Q: The target is the transposon-transfer assisting protein from Christensenella: MEYFTVEETNLICIYDIRTRAGLLRDLYAATEDVYDPELLEVFKAVIHKLEGLTDGEYLELAPGLVPADDLEVDA

The starting antibody Fv, numbered sequentially along each chain, is: VH: EVQLVESGGGLIQPGGSLRLSCAASGLTVSDYAMSWVRQAPGKGLEWVSVLRTSGSTYYAGSVKGRFTISRDNSKNTLYLQMNSLRAEDTAVYYCARQTEISSMDVWGQGTTVTVSS VL: DIQMTQSPSSLSASVGDRVTITCRASQSIYSVLNWYQQKPGKAPKLLIYAADLLKSGVPSRFSGSGSGTDFTLTISSLQPEDFATYYCQQGYNRDSLTFGPGTKVDIK

Co-folded model of the target and the binder:
Amino acid sequence: MEYFTVEETNLICIYDIRTRAGLLRDLYAATEDVYDPELLEVFKAVIHKLEGLTDGEYLELAPGLVPADDLEVDA
Amino acid sequence: EVQLVESGGGLIQPGGSLRLSCAASGLTVSDYAMSWVRQAPGKGLEWVSVLRTSGSTYYAGSVKGRFTISRDNSKNTLYLQMNSLRAEDTAVYYCARQTEISSMDVWGQGTTVTVSS
Amino acid sequence: DIQMTQSPSSLSASVGDRVTITCRASQSIYSVLNWYQQKPGKAPKLLIYAADLLKSGVPSRFSGSGSGTDFTLTISSLQPEDFATYYCQQGYNRDSLTFGPGTKVDIK
């Protein structure tokens, strides 16, 4: 079961995913520049999911953060 | 430190004109949407106008045709030209940086415009 | 034009109280709702943007919730510096922003 949706994963993969704190910082900075309400909801969903994780839980998830067009390779 | 400093307010008679200035430091006004918000004495906040980075301008219906927002990038300054002033334009005028989700995250201290006979 | 209302228009509260302020939009604005604090004689200060995202440097006792038309600002434990007027503001119609009428929070 994927913790992040496809849309959320594609969004996350634009940013540096090495740390939870760094990713959150980048996402917070970006949200003020998002004018599309539907895209804003994806940003907020990712932010809230990341806020609900510990750094250790995030690091367990991070290797699986692959853009949707690359997922076919791993299966 | 990011700062916005308004100036140019004062006492003016109805029908008169004033130009407000908003000098920015710590930010480049051409990089952001910039807006004016006013507050009449004892009243709430009223959005007045925005100048977007594209150069597009938008106005509240109450001021359209009378007020003009502009900027001078060489002076890093936002302006509000106010013509045909009326008593109901009496307010503290704030300039603010406006984000793309239209939040206003940096505000000046305000400059007071009083329109009275 | 998107009309914004706030409730209550004013309230009195003691330090330590939980305070809740509501804001309603005349049509769906999704989550594009911002909250501001203003103290007498001062410029407004952004507290919350996008309905529930806390602006950097704002104390965690402030929180926001809601989407669509109904939104809430909550102060979990009111502090002396929180006595102010609070405004909501829709940003969905980027060409014509509107503020709510404000909610004044007074010392009791």

A: All structures and outcomes here are computed predictions, not experimental measurements.

Q: What does asparagine in place of VL Asp52, in CDR-L2, do?

A: The starting design has no reliable pose, so its contacts are unknown. The modelled interaction gets weaker with this change, which removes a negative charge. The mutant's pose is uncertain too.

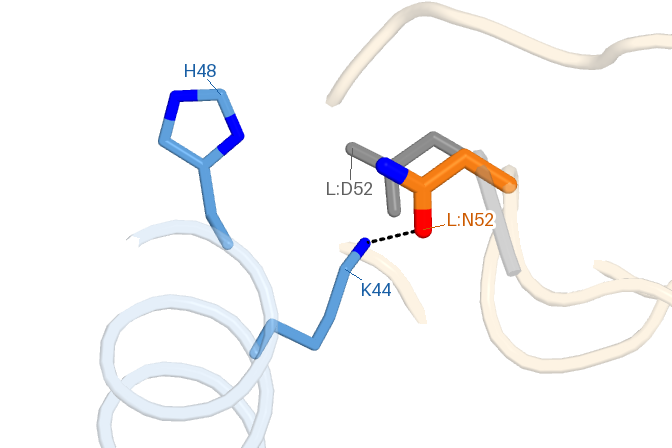
Asparagine (orange) in place of VL Asp52 (gray), with the target's Lys44 and His48 in blue. Only one of the repeated predictions is pictured each time, with dashes for its possible hydrogen bonds; the discussion ignores those that don't recur across predictions.

Q: And valine in place of VL Lys55, in the same loop?

A: The predicted interaction stays about the same. Valine makes no consistent contact with the target, and the parent sequence is kept.

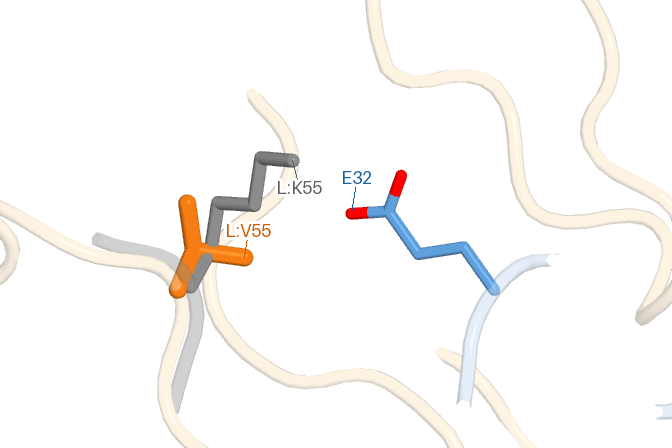
Valine in place of VL Lys55, with the target's Glu32.

Q: What about tryptophan in place of VL Arg94, in CDR-L3?

A: Exchanging the long, charged side chain for a bulky aromatic one weakens the modelled interaction. No dependable pose emerges to show why.

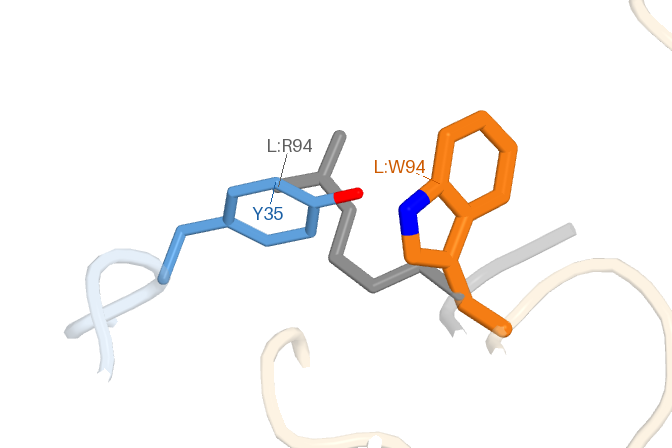
Tryptophan in place of VL Arg94, with the target's Tyr35.

Q: Phenylalanine in place of VL Tyr92, also in CDR-L3?

A: Removing this hydroxyl makes no real difference to the predicted interaction. The pose remains unsettled, and tyrosine stays.

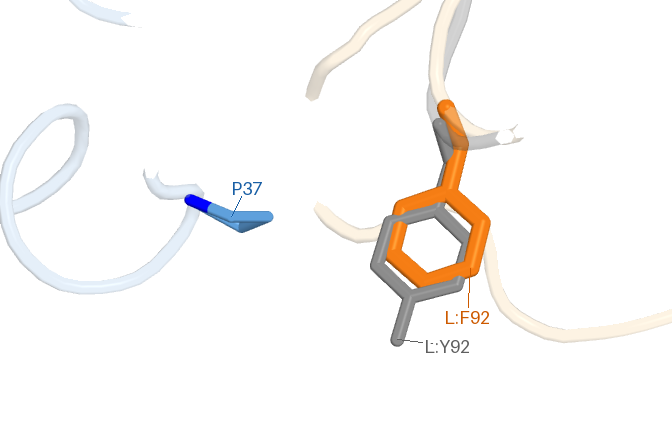
Phenylalanine in place of VL Tyr92, with the target's Pro37.

Q: How does glycine in place of VL Arg94 fare?

A: The modelled interaction gets weaker, again without a clear pose. Since both a larger and a smaller replacement lose ground, arginine itself may contribute something.

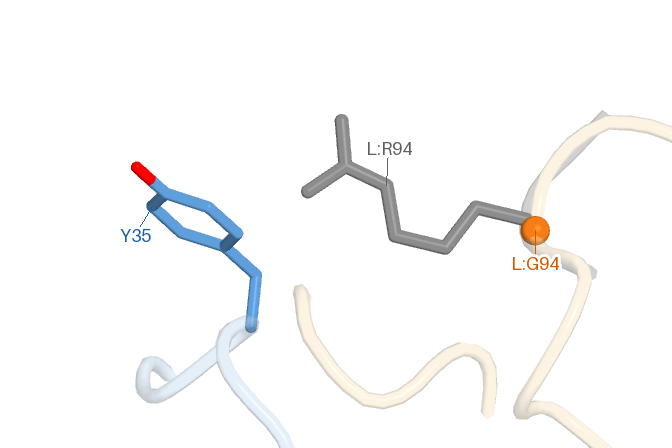
Glycine in place of VL Arg94, with the target's Tyr35.

Q: And threonine in place of VL Ser31, in CDR-L1?

A: This gives a weaker modelled interaction. Threonine keeps the hydroxyl and adds a methyl group, so space may be tight, but the pose is too uncertain to tell.

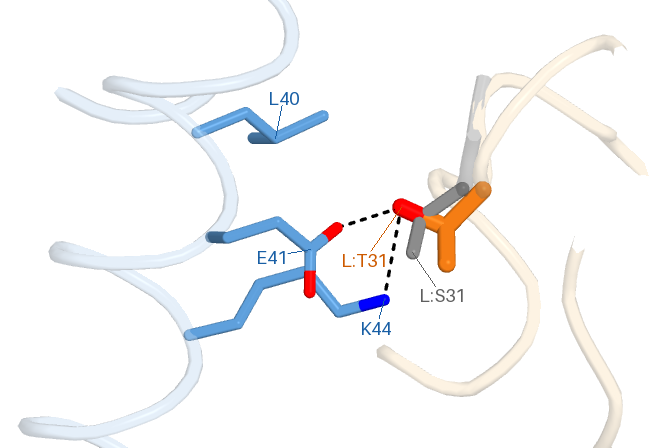
Threonine in place of VL Ser31, with the target's Leu40, Glu41 and Lys44.

Q: What about phenylalanine in place of VL Tyr49, in the framework?

A: The tyrosine's contacts are likewise unknown. The modelled interaction gets much stronger, and this mutant becomes the parent sequence. A credible pose appears, with the ring against the target's helical residues Tyr28, Thr31 and Glu32. A ring without a hydroxyl may settle more easily there, having no polar group to satisfy on burial.

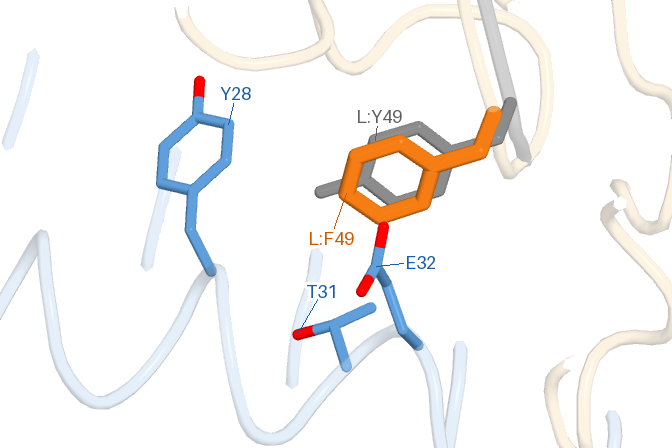
Phenylalanine in place of VL Tyr49, with the target's Tyr28, Thr31 and Glu32.

Q: What happens with glycine in place of VH Thr99 and phenylalanine in place of VL Leu53?

A: Thr99, in CDR-H3, rests on the target's Glu32 and hydrogen-bonds to its backbone. Leu53, in CDR-L2, lies against the target's Tyr28, Thr31 and Ile47. The modelled interaction becomes far weaker, and the pose loses definition. Lost threonine contacts or crowding by the ring could be responsible.

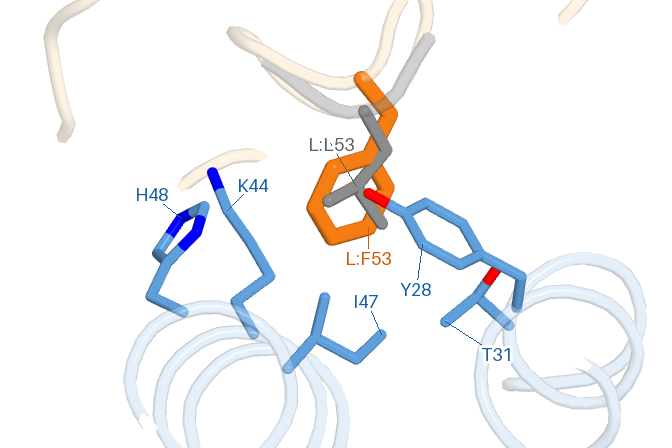
Phenylalanine in place of VL Leu53, with the target's Tyr28, Thr31 and Ile47.

Q: And phenylalanine in place of VL Val32, with glycine in place of VL Tyr92?

A: Val32, in CDR-L1, only grazes the target's Leu40, while Tyr92 leans on its Pro37. Together the changes strengthen the modelled interaction, and both enter the parent sequence. Phe32 reaches the target's Tyr35, Pro37 and Leu40, whereas Gly92 has no lasting contact. The ring probably covers this hydrophobic patch better, perhaps with room freed by glycine, though neither change is isolated.

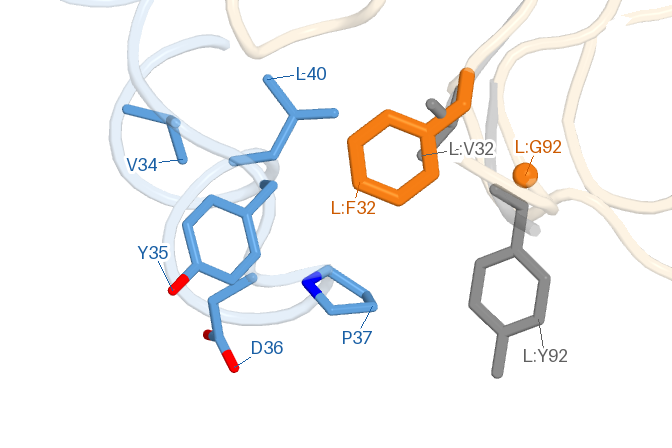
Phenylalanine in place of VL Val32 and glycine in place of VL Tyr92, with the target's Tyr35, Pro37 and Leu40.

Q: Serine in place of VH Tyr58, in CDR-H2?

A: The tyrosine has no regular contact with the target, and the predicted interaction is essentially unchanged. Serine has none either, suggesting the position lies outside the interface. The parent sequence stands.

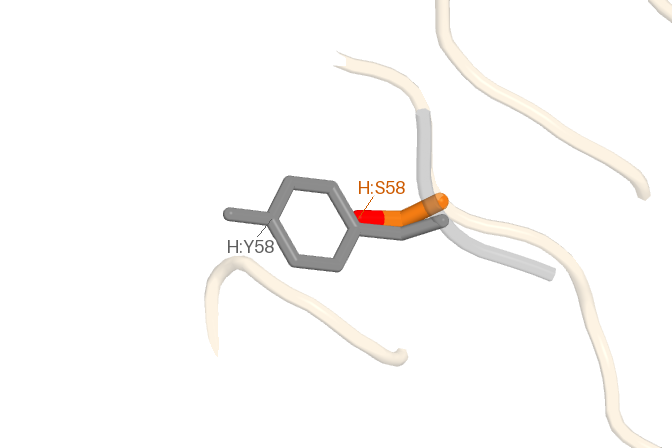
Serine in place of VH Tyr58, with no target residue near enough to show.

Q: What about arginine in place of VH Ile101 and leucine in place of VL Arg94?

A: Ile101, in CDR-H3, shares a backbone-to-backbone hydrogen bond with the target's Glu32 and sits against both it and Leu40. Arg94 lies on the target's Tyr35. The modelled interaction weakens sharply, leaving no trustworthy pose. A long, charged residue may fit poorly beside Leu40, but replacing Arg94 has been costly before, so either change could be to blame.

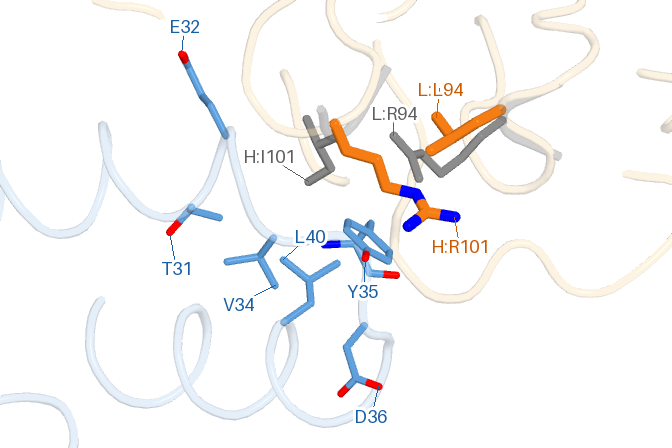
Arginine in place of VH Ile101 and leucine in place of VL Arg94, overlaid on the parent's pose, with the target's Glu32, Tyr35 and Leu40.

Q: Tyrosine in place of VL Asp52?

A: The aspartate forms a salt bridge with the target's Lys44 and a hydrogen bond with its His48. With tyrosine, the modelled interaction is much weaker and the pose becomes doubtful. Asparagine also lost ground despite being close to aspartate in size, so the negative charge probably matters.

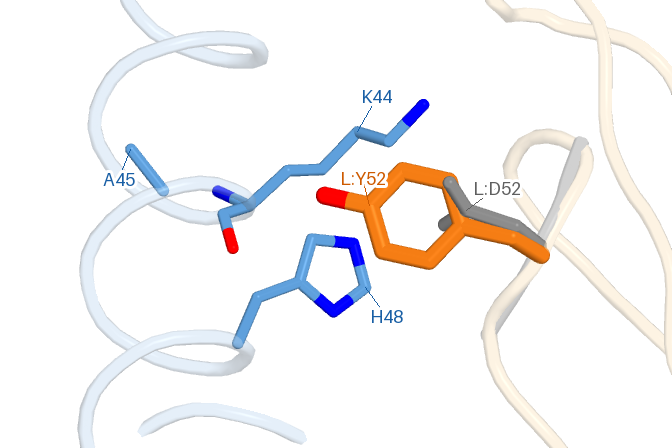
Tyrosine in place of VL Asp52, overlaid on the parent's pose, with the target's Lys44 and His48.

Q: And valine in place of VH Ile101?

A: Isoleucine touches the target's Glu32 and Leu40, with that backbone bond to Glu32. The predicted interaction holds roughly level. Valine preserves all these contacts, so a smaller branched hydrophobic residue seems sufficient. The parent sequence keeps isoleucine.

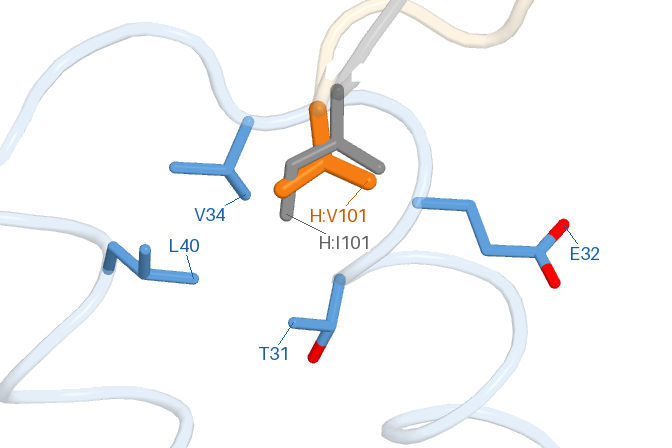
Valine in place of VH Ile101, with the target's Glu32 and Leu40.

Q: What about valine in place of VL Phe32 and tyrosine in place of VL Phe49?

A: Phe32 covers the target's Tyr35, Pro37 and Leu40, and Phe49 its Tyr28, Thr31 and Glu32. Restoring the starting residues makes the modelled interaction far weaker. Valine merely brushes Leu40. Tyrosine still meets Glu32 and hydrogen-bonds to Thr31 and the backbone of Tyr28. Those bonds apparently cannot make up for the lost nonpolar packing, although each position's share is unknown.

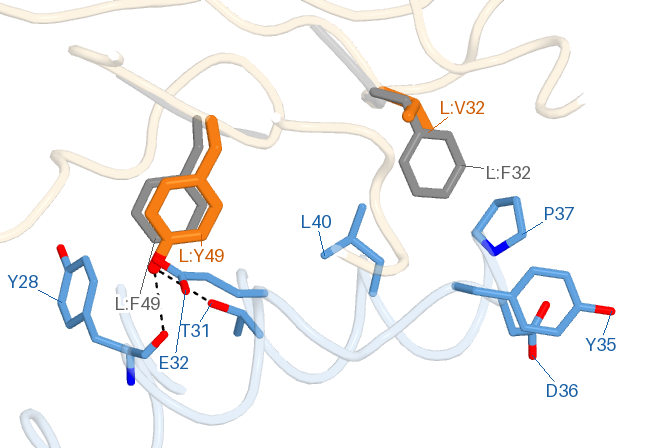
Valine in place of VL Phe32 and tyrosine in place of VL Phe49, with the target's Tyr28, Thr31, Glu32, Tyr35, Pro37 and Leu40.

Q: Asparagine in place of VL Ser31?

A: The serine hydrogen-bonds to the target's Glu41 and Lys44 and nestles against the lysine. A much weaker modelled interaction follows, with no convincing pose. Threonine and asparagine can both form hydrogen bonds, but both are larger than serine, which suggests a cramped site.

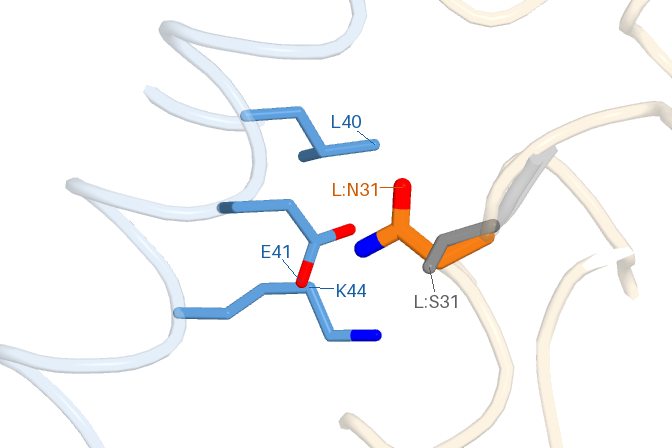
Asparagine in place of VL Ser31, overlaid on the parent's pose, with the target's Leu40, Glu41 and Lys44.

Q: Glycine in place of VH Ala33, in CDR-H1?

A: The alanine makes no persistent contact with the target. The modelled interaction gets stronger, and the change joins the parent sequence. Glycine makes none either, so contacts do not explain the gain; an indirect effect on loop shape is possible.

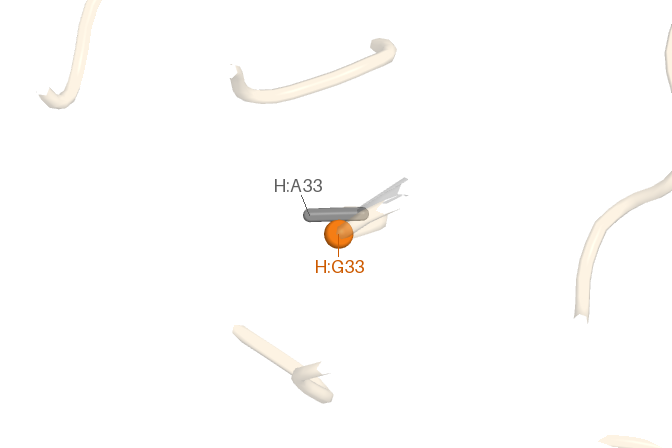
Glycine in place of VH Ala33, with no target residue near enough to show.

Q: And histidine in place of VL Tyr30, with asparagine in place of VL Leu53?

A: Tyr30, in CDR-L1, rests on the target's Pro37, and Leu53 on its Tyr28, Thr31 and Ile47. The modelled interaction gets far weaker, and the pose is no longer reliable. Both changes put more polar residues against largely nonpolar surfaces, a plausible cause, but their effects cannot be separated.

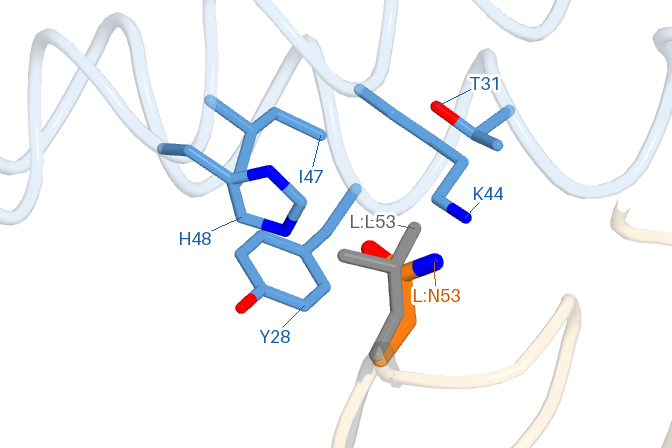
Asparagine in place of VL Leu53, overlaid on the parent's pose, with the target's Tyr28, Thr31 and Ile47.

Q: Which design comes out best overall?

A: The one with VH Gly33 and VL Phe32, Phe49 and Gly92. Its modelled interaction is far stronger than the starting design's, and its interface is predicted with confidence: VH: EVQLVESGGGLIQPGGSLRLSCAASGLTVSDYGMSWVRQAPGKGLEWVSVLRTSGSTYYAGSVKGRFTISRDNSKNTLYLQMNSLRAEDTAVYYCARQTEISSMDVWGQGTTVTVSS VL: DIQMTQSPSSLSASVGDRVTITCRASQSIYSFLNWYQQKPGKAPKLLIFAADLLKSGVPSRFSGSGSGTDFTLTISSLQPEDFATYYCQQGGNRDSLTFGPGTKVDIK

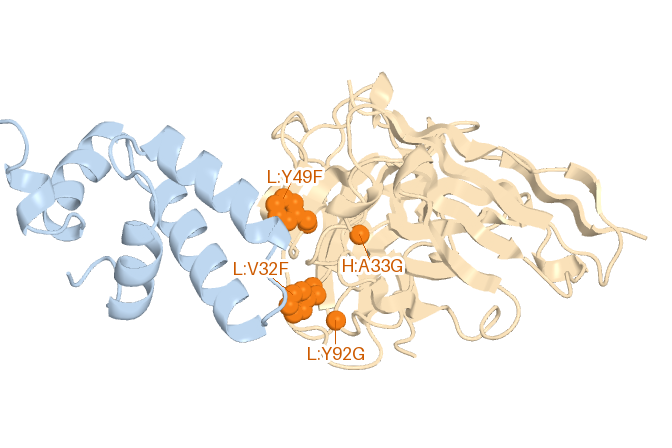
The final complex, with the target pale blue, the binder pale orange and side chains that differ from the start as orange spheres.

Q: What does this target want from a binder?

A: The predictions favor nonpolar packing on two patches. VL Phe49 and Leu53 cover the target's Tyr28 and Thr31, with the leucine also reaching Ile47. VL Phe32, helped by Tyr30 and Arg94, covers the target's Tyr35, Pro37 and Leu40.

Between the patches, the backbones of VH Glu100 and Ile101 hydrogen-bond to the backbone of the target's Glu32, and either isoleucine or valine suits VH position 101. VL Lys55 forms a salt bridge with that glutamate, though valine did about as well in the starting design. The target's Lys44 favors a negative charge at VL 52, which also bonds to its His48, and a small serine at VL 31, which also bonds to its Glu41. Glycine is preferred to alanine at VH 33, for unclear reasons.

The predictions argue against a hydroxyl on the VL 49 ring, neutralizing VL Asp52, enlarging VL Ser31 or replacing VL Arg94. On the looser evidence of paired changes, they also discourage altering VH Thr99, VL Tyr30 or VL Leu53, or putting arginine at VH 101.